Side-chain substitutions in a nanobody against a NifB/NifX family protein

A phenylalanine on a β-strand, close to the asparagines at the end of a helix, marks the site this nanobody is designed to cover. The target is a NifB/NifX family molybdenum-iron cluster-binding protein from Sulfuricurvum sp. Every structure and binding effect described here is computed, and nothing has been measured.

Target sequence: MIIAMPIRTSSLDAALAPLFGNAKFFAFATDATQIDVIKMEQLGGRDVARTLIANNVDVLITSHLGLNPFALLKSYGIKVYFAGEERLTISDALKLFYANELAEVTSDNFDSLLGEHDHHGETHGHSHSHGHTCCTQHSHA

Starting nanobody: QLQLVESGGGLVQAGGSMRLSCAASRNVAGISVGWHRQAPGKQRELVAKIFRSLTTYADSVKGRFTISRDNTKNTVYLQMNSLKVEDTAVYYCAARDPEVLTTYWGQGTQVTVSS

This is the structural model for those sequences.
């Protein structure tokens, strides 16, 4: 299977990027010994998702993903796994994935995992409150 | 449009080797290309795929088949070694157009492995 990960730099063990559509680089891996890093020619969640689909990617590991790109990836059979909130390298993410320690993102848990009430998905960023309410439940589907 | 033409199929004895070629009408270096096969009465199945330096294989062919690419010739190869009667099928190469996400298929090449 081919596993895709948005990454911050072009290093073969770069940290995962905090965003999906604006990541300038992606890592593509079959296992820990076969990793390729690509600079993305097209940015934007839709165009990045279409690139993954066109390249027959099987799995995406990411910390953030918009609902529309998620729906598109899912419709082509691409599984999405949540990388969590902590900084991970490519090797950390692969290790956790093969250990079955990453949660699969589904329609039922999308809002809970990727629809956090805080708007700080681009970077580590300083916290800025958004209009997300604490009473808005995660139920998305 | 992307056109794909397979060649190199034919009759081979079990234990033999054969190389299939998939010639593309334009550069596919940045595109994933796959080999699929369909045996009589069976569903078409992915055999191998290549994306840049990354290669993947179906379990049934792993260690026996090798996919490779020559970007100067816009050609993808499937080297098939230690062929078994079960490998008898029509072999298709396929690539997906990144703009419209349509899969383009070649016409196929017959591989027949005799015991």

Numbering runs sequentially along each chain, without an antibody numbering scheme. At the start, the binder's CDR2 lies against the target's strands around that phenylalanine, F28. CDR1 meets target N55 and N56, and CDR3 reaches the helical residues R50, I53, A54 and Y76. Each variant is built from, and compared with, the incumbent, meaning the best design so far.

Variant 1. F51H changes a CDR2 phenylalanine that rests against target F28, I38 and N55. The substitution is predicted to diminish binding sharply and is dropped. The variant cannot be placed reliably on the target, but a polar imidazole is plausibly a poor partner for the nonpolar F28 and I38.

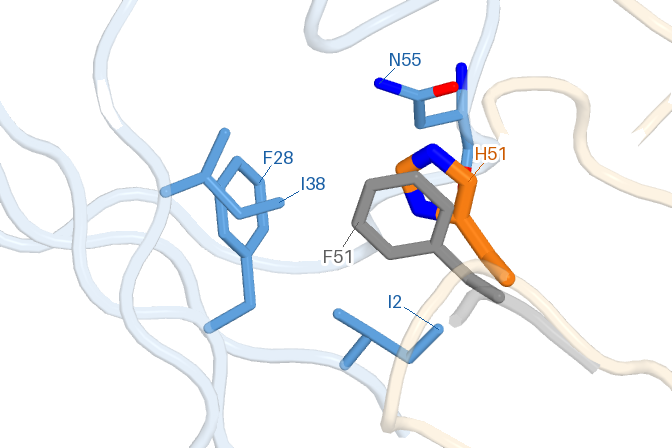
F51H laid onto the earlier pose beside target I2, F28, I38 and N55, with the old side chain gray, the new one orange and target residues blue. Here and below, any dashes link polar atoms that lie close in one sampled model; the text goes by what most predictions agree on, which may be fewer bonds.

Variant 2. G30T alters a CDR1 glycine that grazes target N55, while F51T replaces the ring lying on F28, I38 and N55. The pair is predicted to be severely damaging, so the starting design remains the incumbent. No dependable pose emerges. A short, polar threonine probably covers the hydrophobic patch poorly, although G30T may share the blame.

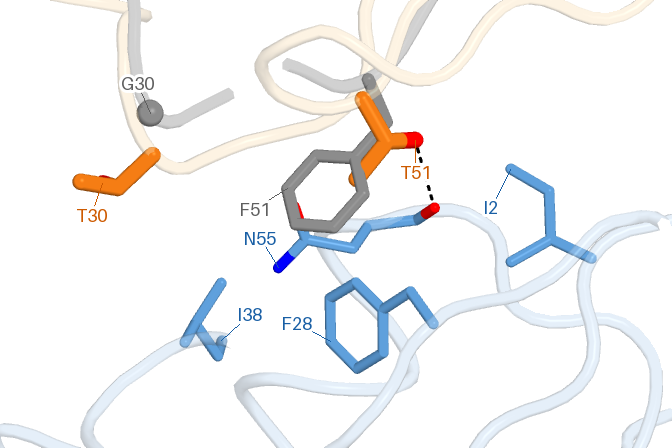
F51T and G30T, shown with target I2, F28, I38 and N55.

Variant 3. F51L replaces the same ring, and T56S trims a CDR2 threonine that leans on target M1. Together they are predicted to boost binding greatly, and both are carried forward. Binder L51 keeps F28 and N55 as partners and trades I38 for I2, while S56 hydrogen-bonds to the backbone of M1. Binder R52 stops packing against target D36. Leucine may fit the patch better while keeping it nonpolar, but its effect cannot be separated from that of the serine.

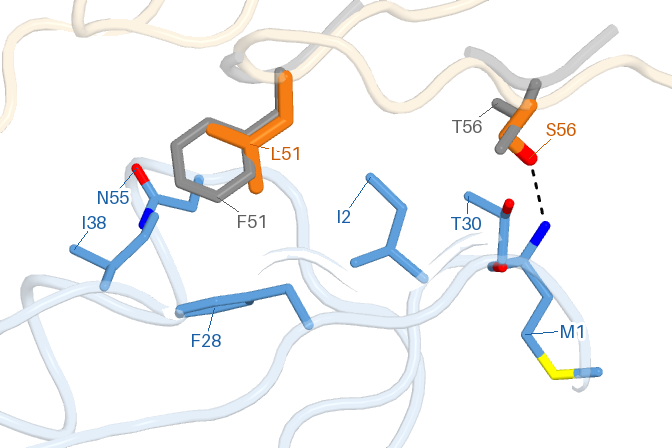
F51L and T56S among target M1, I2, F28, T30, I38 and N55.

Variant 4. S32Y enlarges a CDR1 serine that sits against target N55 and N56 and hydrogen-bonds to the latter. This is predicted to diminish binding, and serine stays. Tyrosine makes the same set of contacts, so these do not explain the loss; its bulk may be awkward to accommodate.

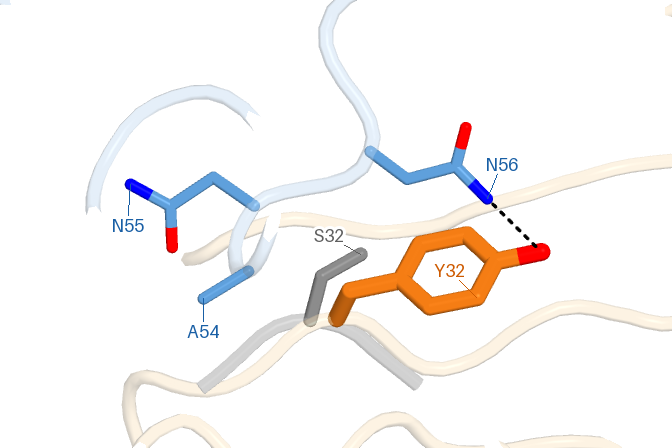
S32Y beside target A54, N55 and N56.

Variant 5. L54K puts a charge in place of a CDR2 leucine that spans target F28, T30, Q34, I35 and D36. The change is predicted to be highly damaging and is discarded. There is no trustworthy pose to inspect. The likely cost is burying a charged group against the strands, which the nearby acidic D36 apparently does not offset.

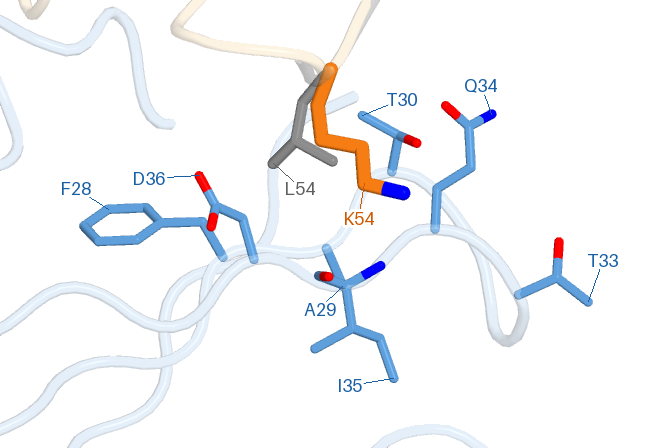
L54K laid onto the earlier pose, with target F28, A29, T30, T33, Q34, I35 and D36.

Variant 6. L101G removes the CDR3 side chain that nestles against target R50, I53 and Y76. Binding is predicted to diminish steeply, so leucine is retained. The variant's position on the target is uncertain. Glycine presumably leaves this helical surface uncovered and may also make the loop floppier.

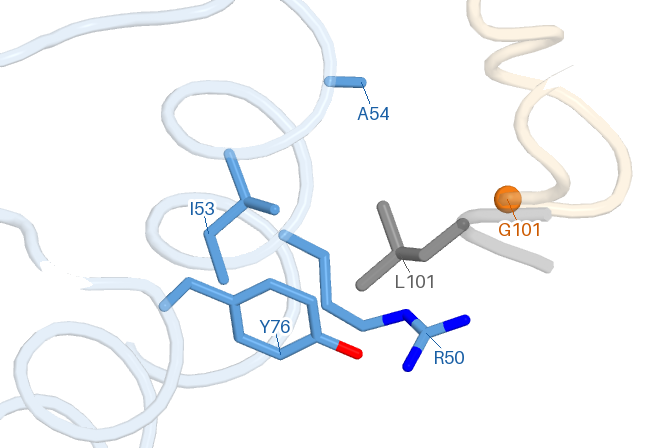
L101G laid onto the earlier pose, with target R50, I53, A54 and Y76.

Variant 7. P98A replaces a CDR3 proline in contact with target A54. The substitution is predicted to be advantageous and joins the incumbent. The backbone of binder A98 now hydrogen-bonds to target R50. Proline's ring restricts backbone geometry, so removing it may let the loop settle more comfortably against the helix.

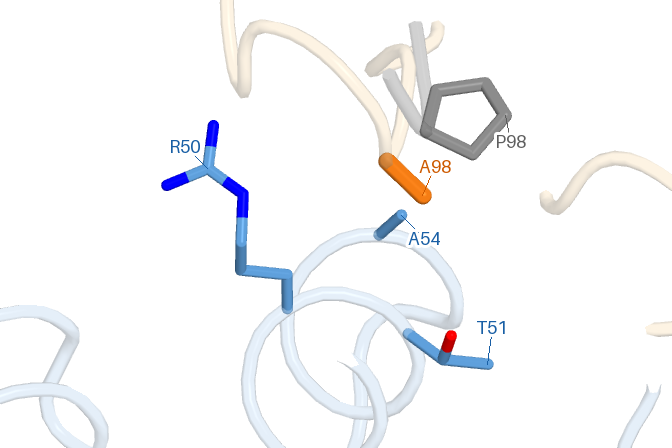
P98A next to target R50, T51 and A54.

Variant 8. R96I exchanges a CDR3 arginine that lies along target I53, A54 and Y76 and hydrogen-bonds to the I53 backbone. It is predicted to boost binding and is kept. Binder I96 packs against only I53 and A54, and both the arginine's hydrogen bond and the one from binder A98 to target R50 disappear. A compact hydrophobic group may suit these nonpolar residues better than a long, charged one that must shed water to fit.

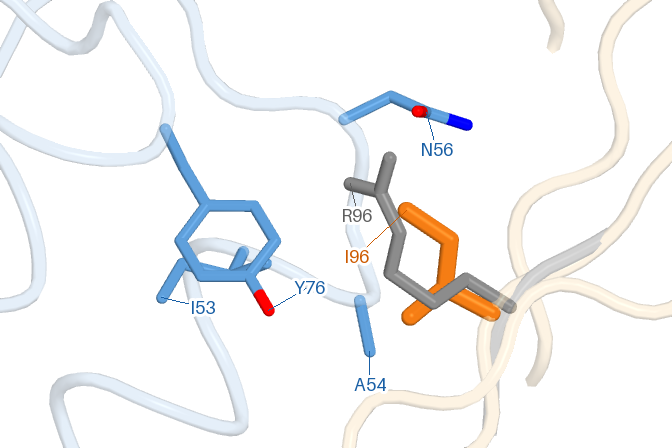
R96I with target I53, A54, N56 and Y76.

Variant 9. E99Q neutralizes a CDR3 glutamate whose backbone hydrogen-bonds to target R50. The change is predicted to be tolerated without benefit, and the incumbent stands. Glutamine preserves the bond, which suggests that the main chain matters more here than the charge.

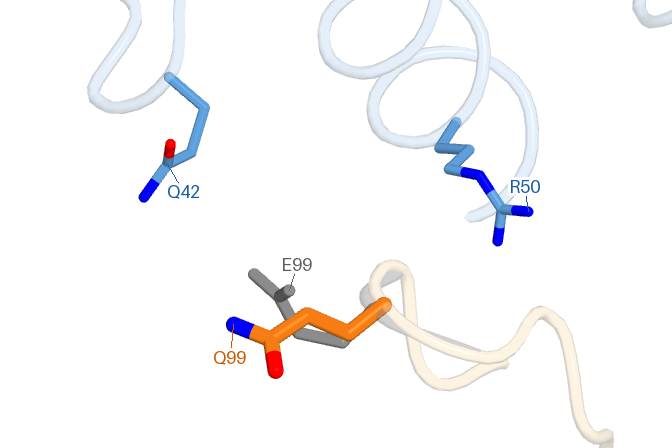
E99Q near target Q42 and R50.

Variant 10. G34L adds a side chain to a CDR1 position that only brushes target N56. Predicted binding is essentially unchanged, so glycine remains. Binder L34 packs against N56 while binder K49 ceases to, and the gain and loss may simply cancel.

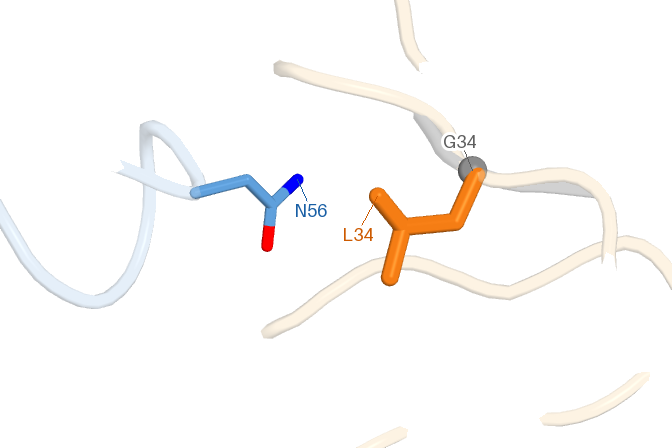
G34L beside target N56.

Variant 11. T103E introduces an acid at a CDR3 position with no lasting contact to the target. It is predicted to be neutral and is not adopted. Glutamate finds no steady partner either, as expected for a position outside the interface.

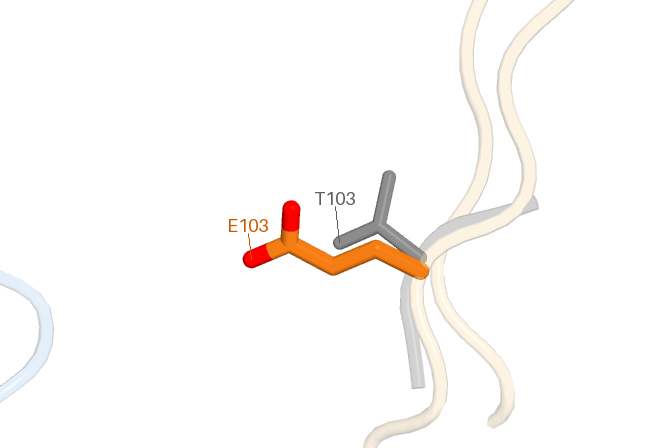
T103E, with no target residue near enough to draw.

Variant 12. V33I lengthens a CDR1 valine in marginal contact with target N56. This is predicted to be tolerated, leaving the incumbent in place. Isoleucine touches N56 just as lightly, and its similar β-branched shape probably fills the same role.

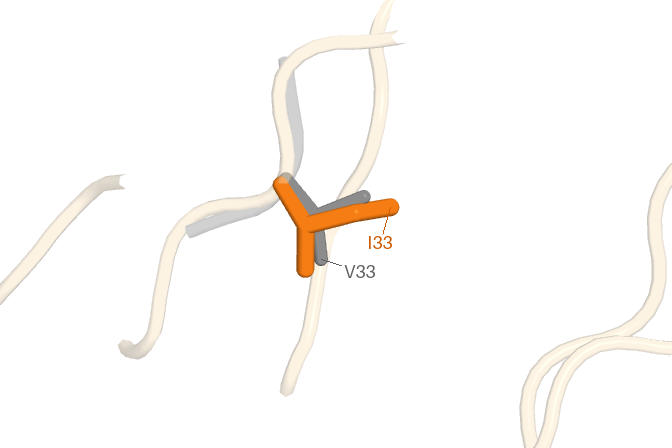
V33I, with no target residue in drawing range.

Variant 13. L54V shortens the CDR2 leucine, which in the incumbent covers target F28, T30, Q34 and D36. The substitution is predicted to diminish binding drastically and is rejected. Binder V54 touches target I2 instead, binder L51 loses I2, and binder R52 loses both its packing and its salt bridge with target D36. These changes suggest that the loop shifts. Taken with L54K, they imply that the position needs leucine's reach and shape as well as its hydrophobicity.

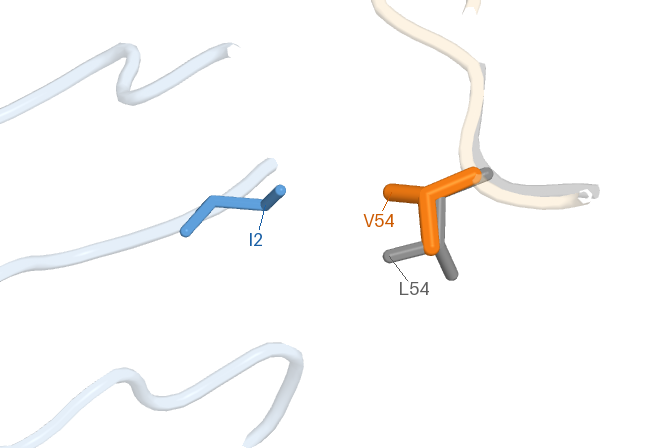
L54V with target I2, the old binder laid onto the new pose.

Variant 14. G30D in CDR1 and T103E in CDR3 add acids at positions that have no stable target contact in the incumbent. The combination is predicted to leave binding about the same, and neither is kept. Binder D30 skims target N55 and E103 remains without a partner, so both charges probably stay largely in water.

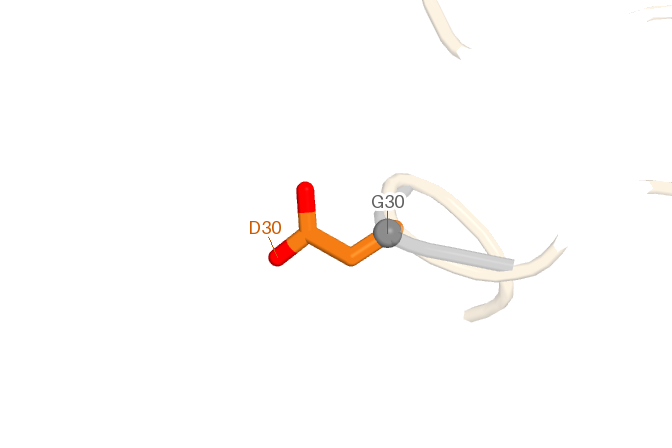
G30D, with no target residue close enough to show.

Variant 15. A98V enlarges the CDR3 alanine that lightly touches target R50, T51 and A54. Valine is predicted to be tolerated but no better, so alanine stays. Binder V98 packs more fully against R50 and A54. Since that brings no advantage, the earlier gain here may have more to do with losing proline than with which small residue replaces it.

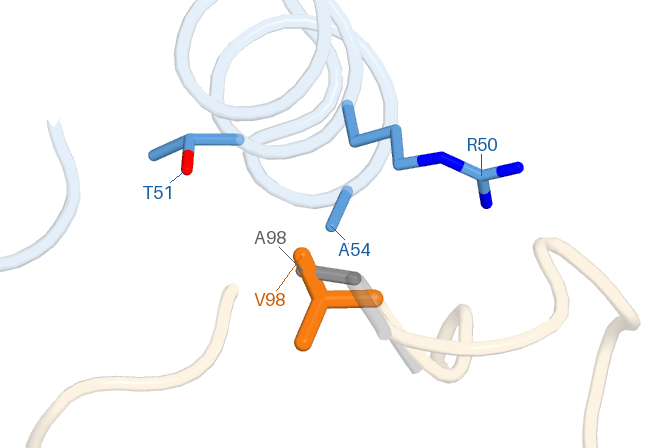
A98V against target R50, T51 and A54.

Variant 16. V33M puts a long, flexible side chain in place of the CDR1 valine at the fringe of target N56. It is predicted to be damaging, and valine is retained. Methionine makes no persistent target contact, but losing so faint a touch hardly explains the result. Because isoleucine is tolerated, a β-branched residue may help support the binder's own structure here.

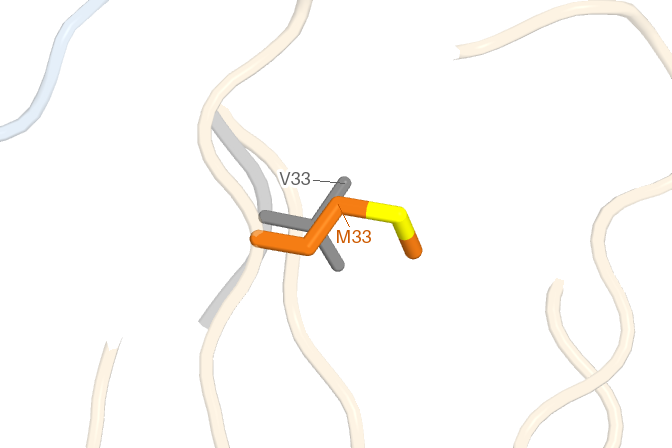
V33M, with no target residue near enough to appear.

The best design overall carries F51L, T56S, R96I and P98A. It is predicted to bind far better than the starting nanobody, and its interface is modelled with confidence.

Final sequence: QLQLVESGGGLVQAGGSMRLSCAASRNVAGISVGWHRQAPGKQRELVAKILRSLTSYADSVKGRFTISRDNTKNTVYLQMNSLKVEDTAVYYCAAIDAEVLTTYWGQGTQVTVSS

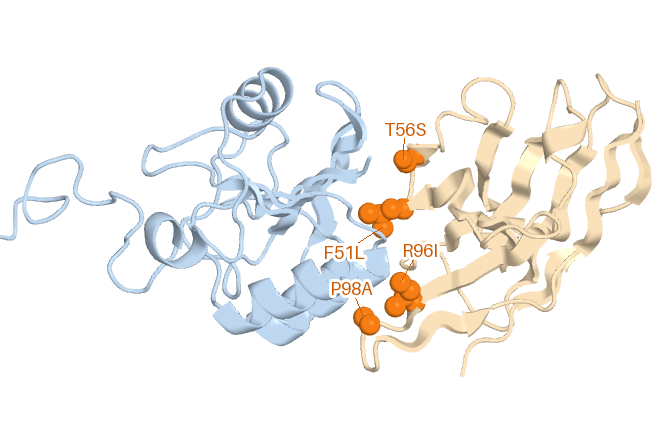
The whole final complex, with the target pale blue, the binder pale orange and side chains that differ from the start as orange spheres.

On the target's strands, the predictions favor leucines at binder positions 51 and 54, both against target F28, with the first also reaching I2 and N55 and the second T30, Q34 and D36. Polar contacts surround this hydrophobic center. Binder S32 hydrogen-bonds to target N56, and binder S56, tested only alongside L51, bonds to the backbone of target M1. Binder K49 and R52 form salt bridges with target D58 and D36, respectively, although no variant substitutes either one.

On the helical side, the predictions favor isoleucine at binder position 96 against target I53 and A54, and leucine at 101 against target R50, I53 and Y76. Alanine or valine is preferred to proline at binder position 98, while either glutamate or glutamine at 99 supplies a backbone hydrogen bond to target R50.

The predicted liabilities in the binder are polar residues at 51, a charged or shorter side chain at 54, loss of the side chain at 101, a bulky ring at 32 and methionine at 33. Acids at the peripheral positions 30 and 103, and extra packing at 34 or 98, are expected to be tolerated but to add little.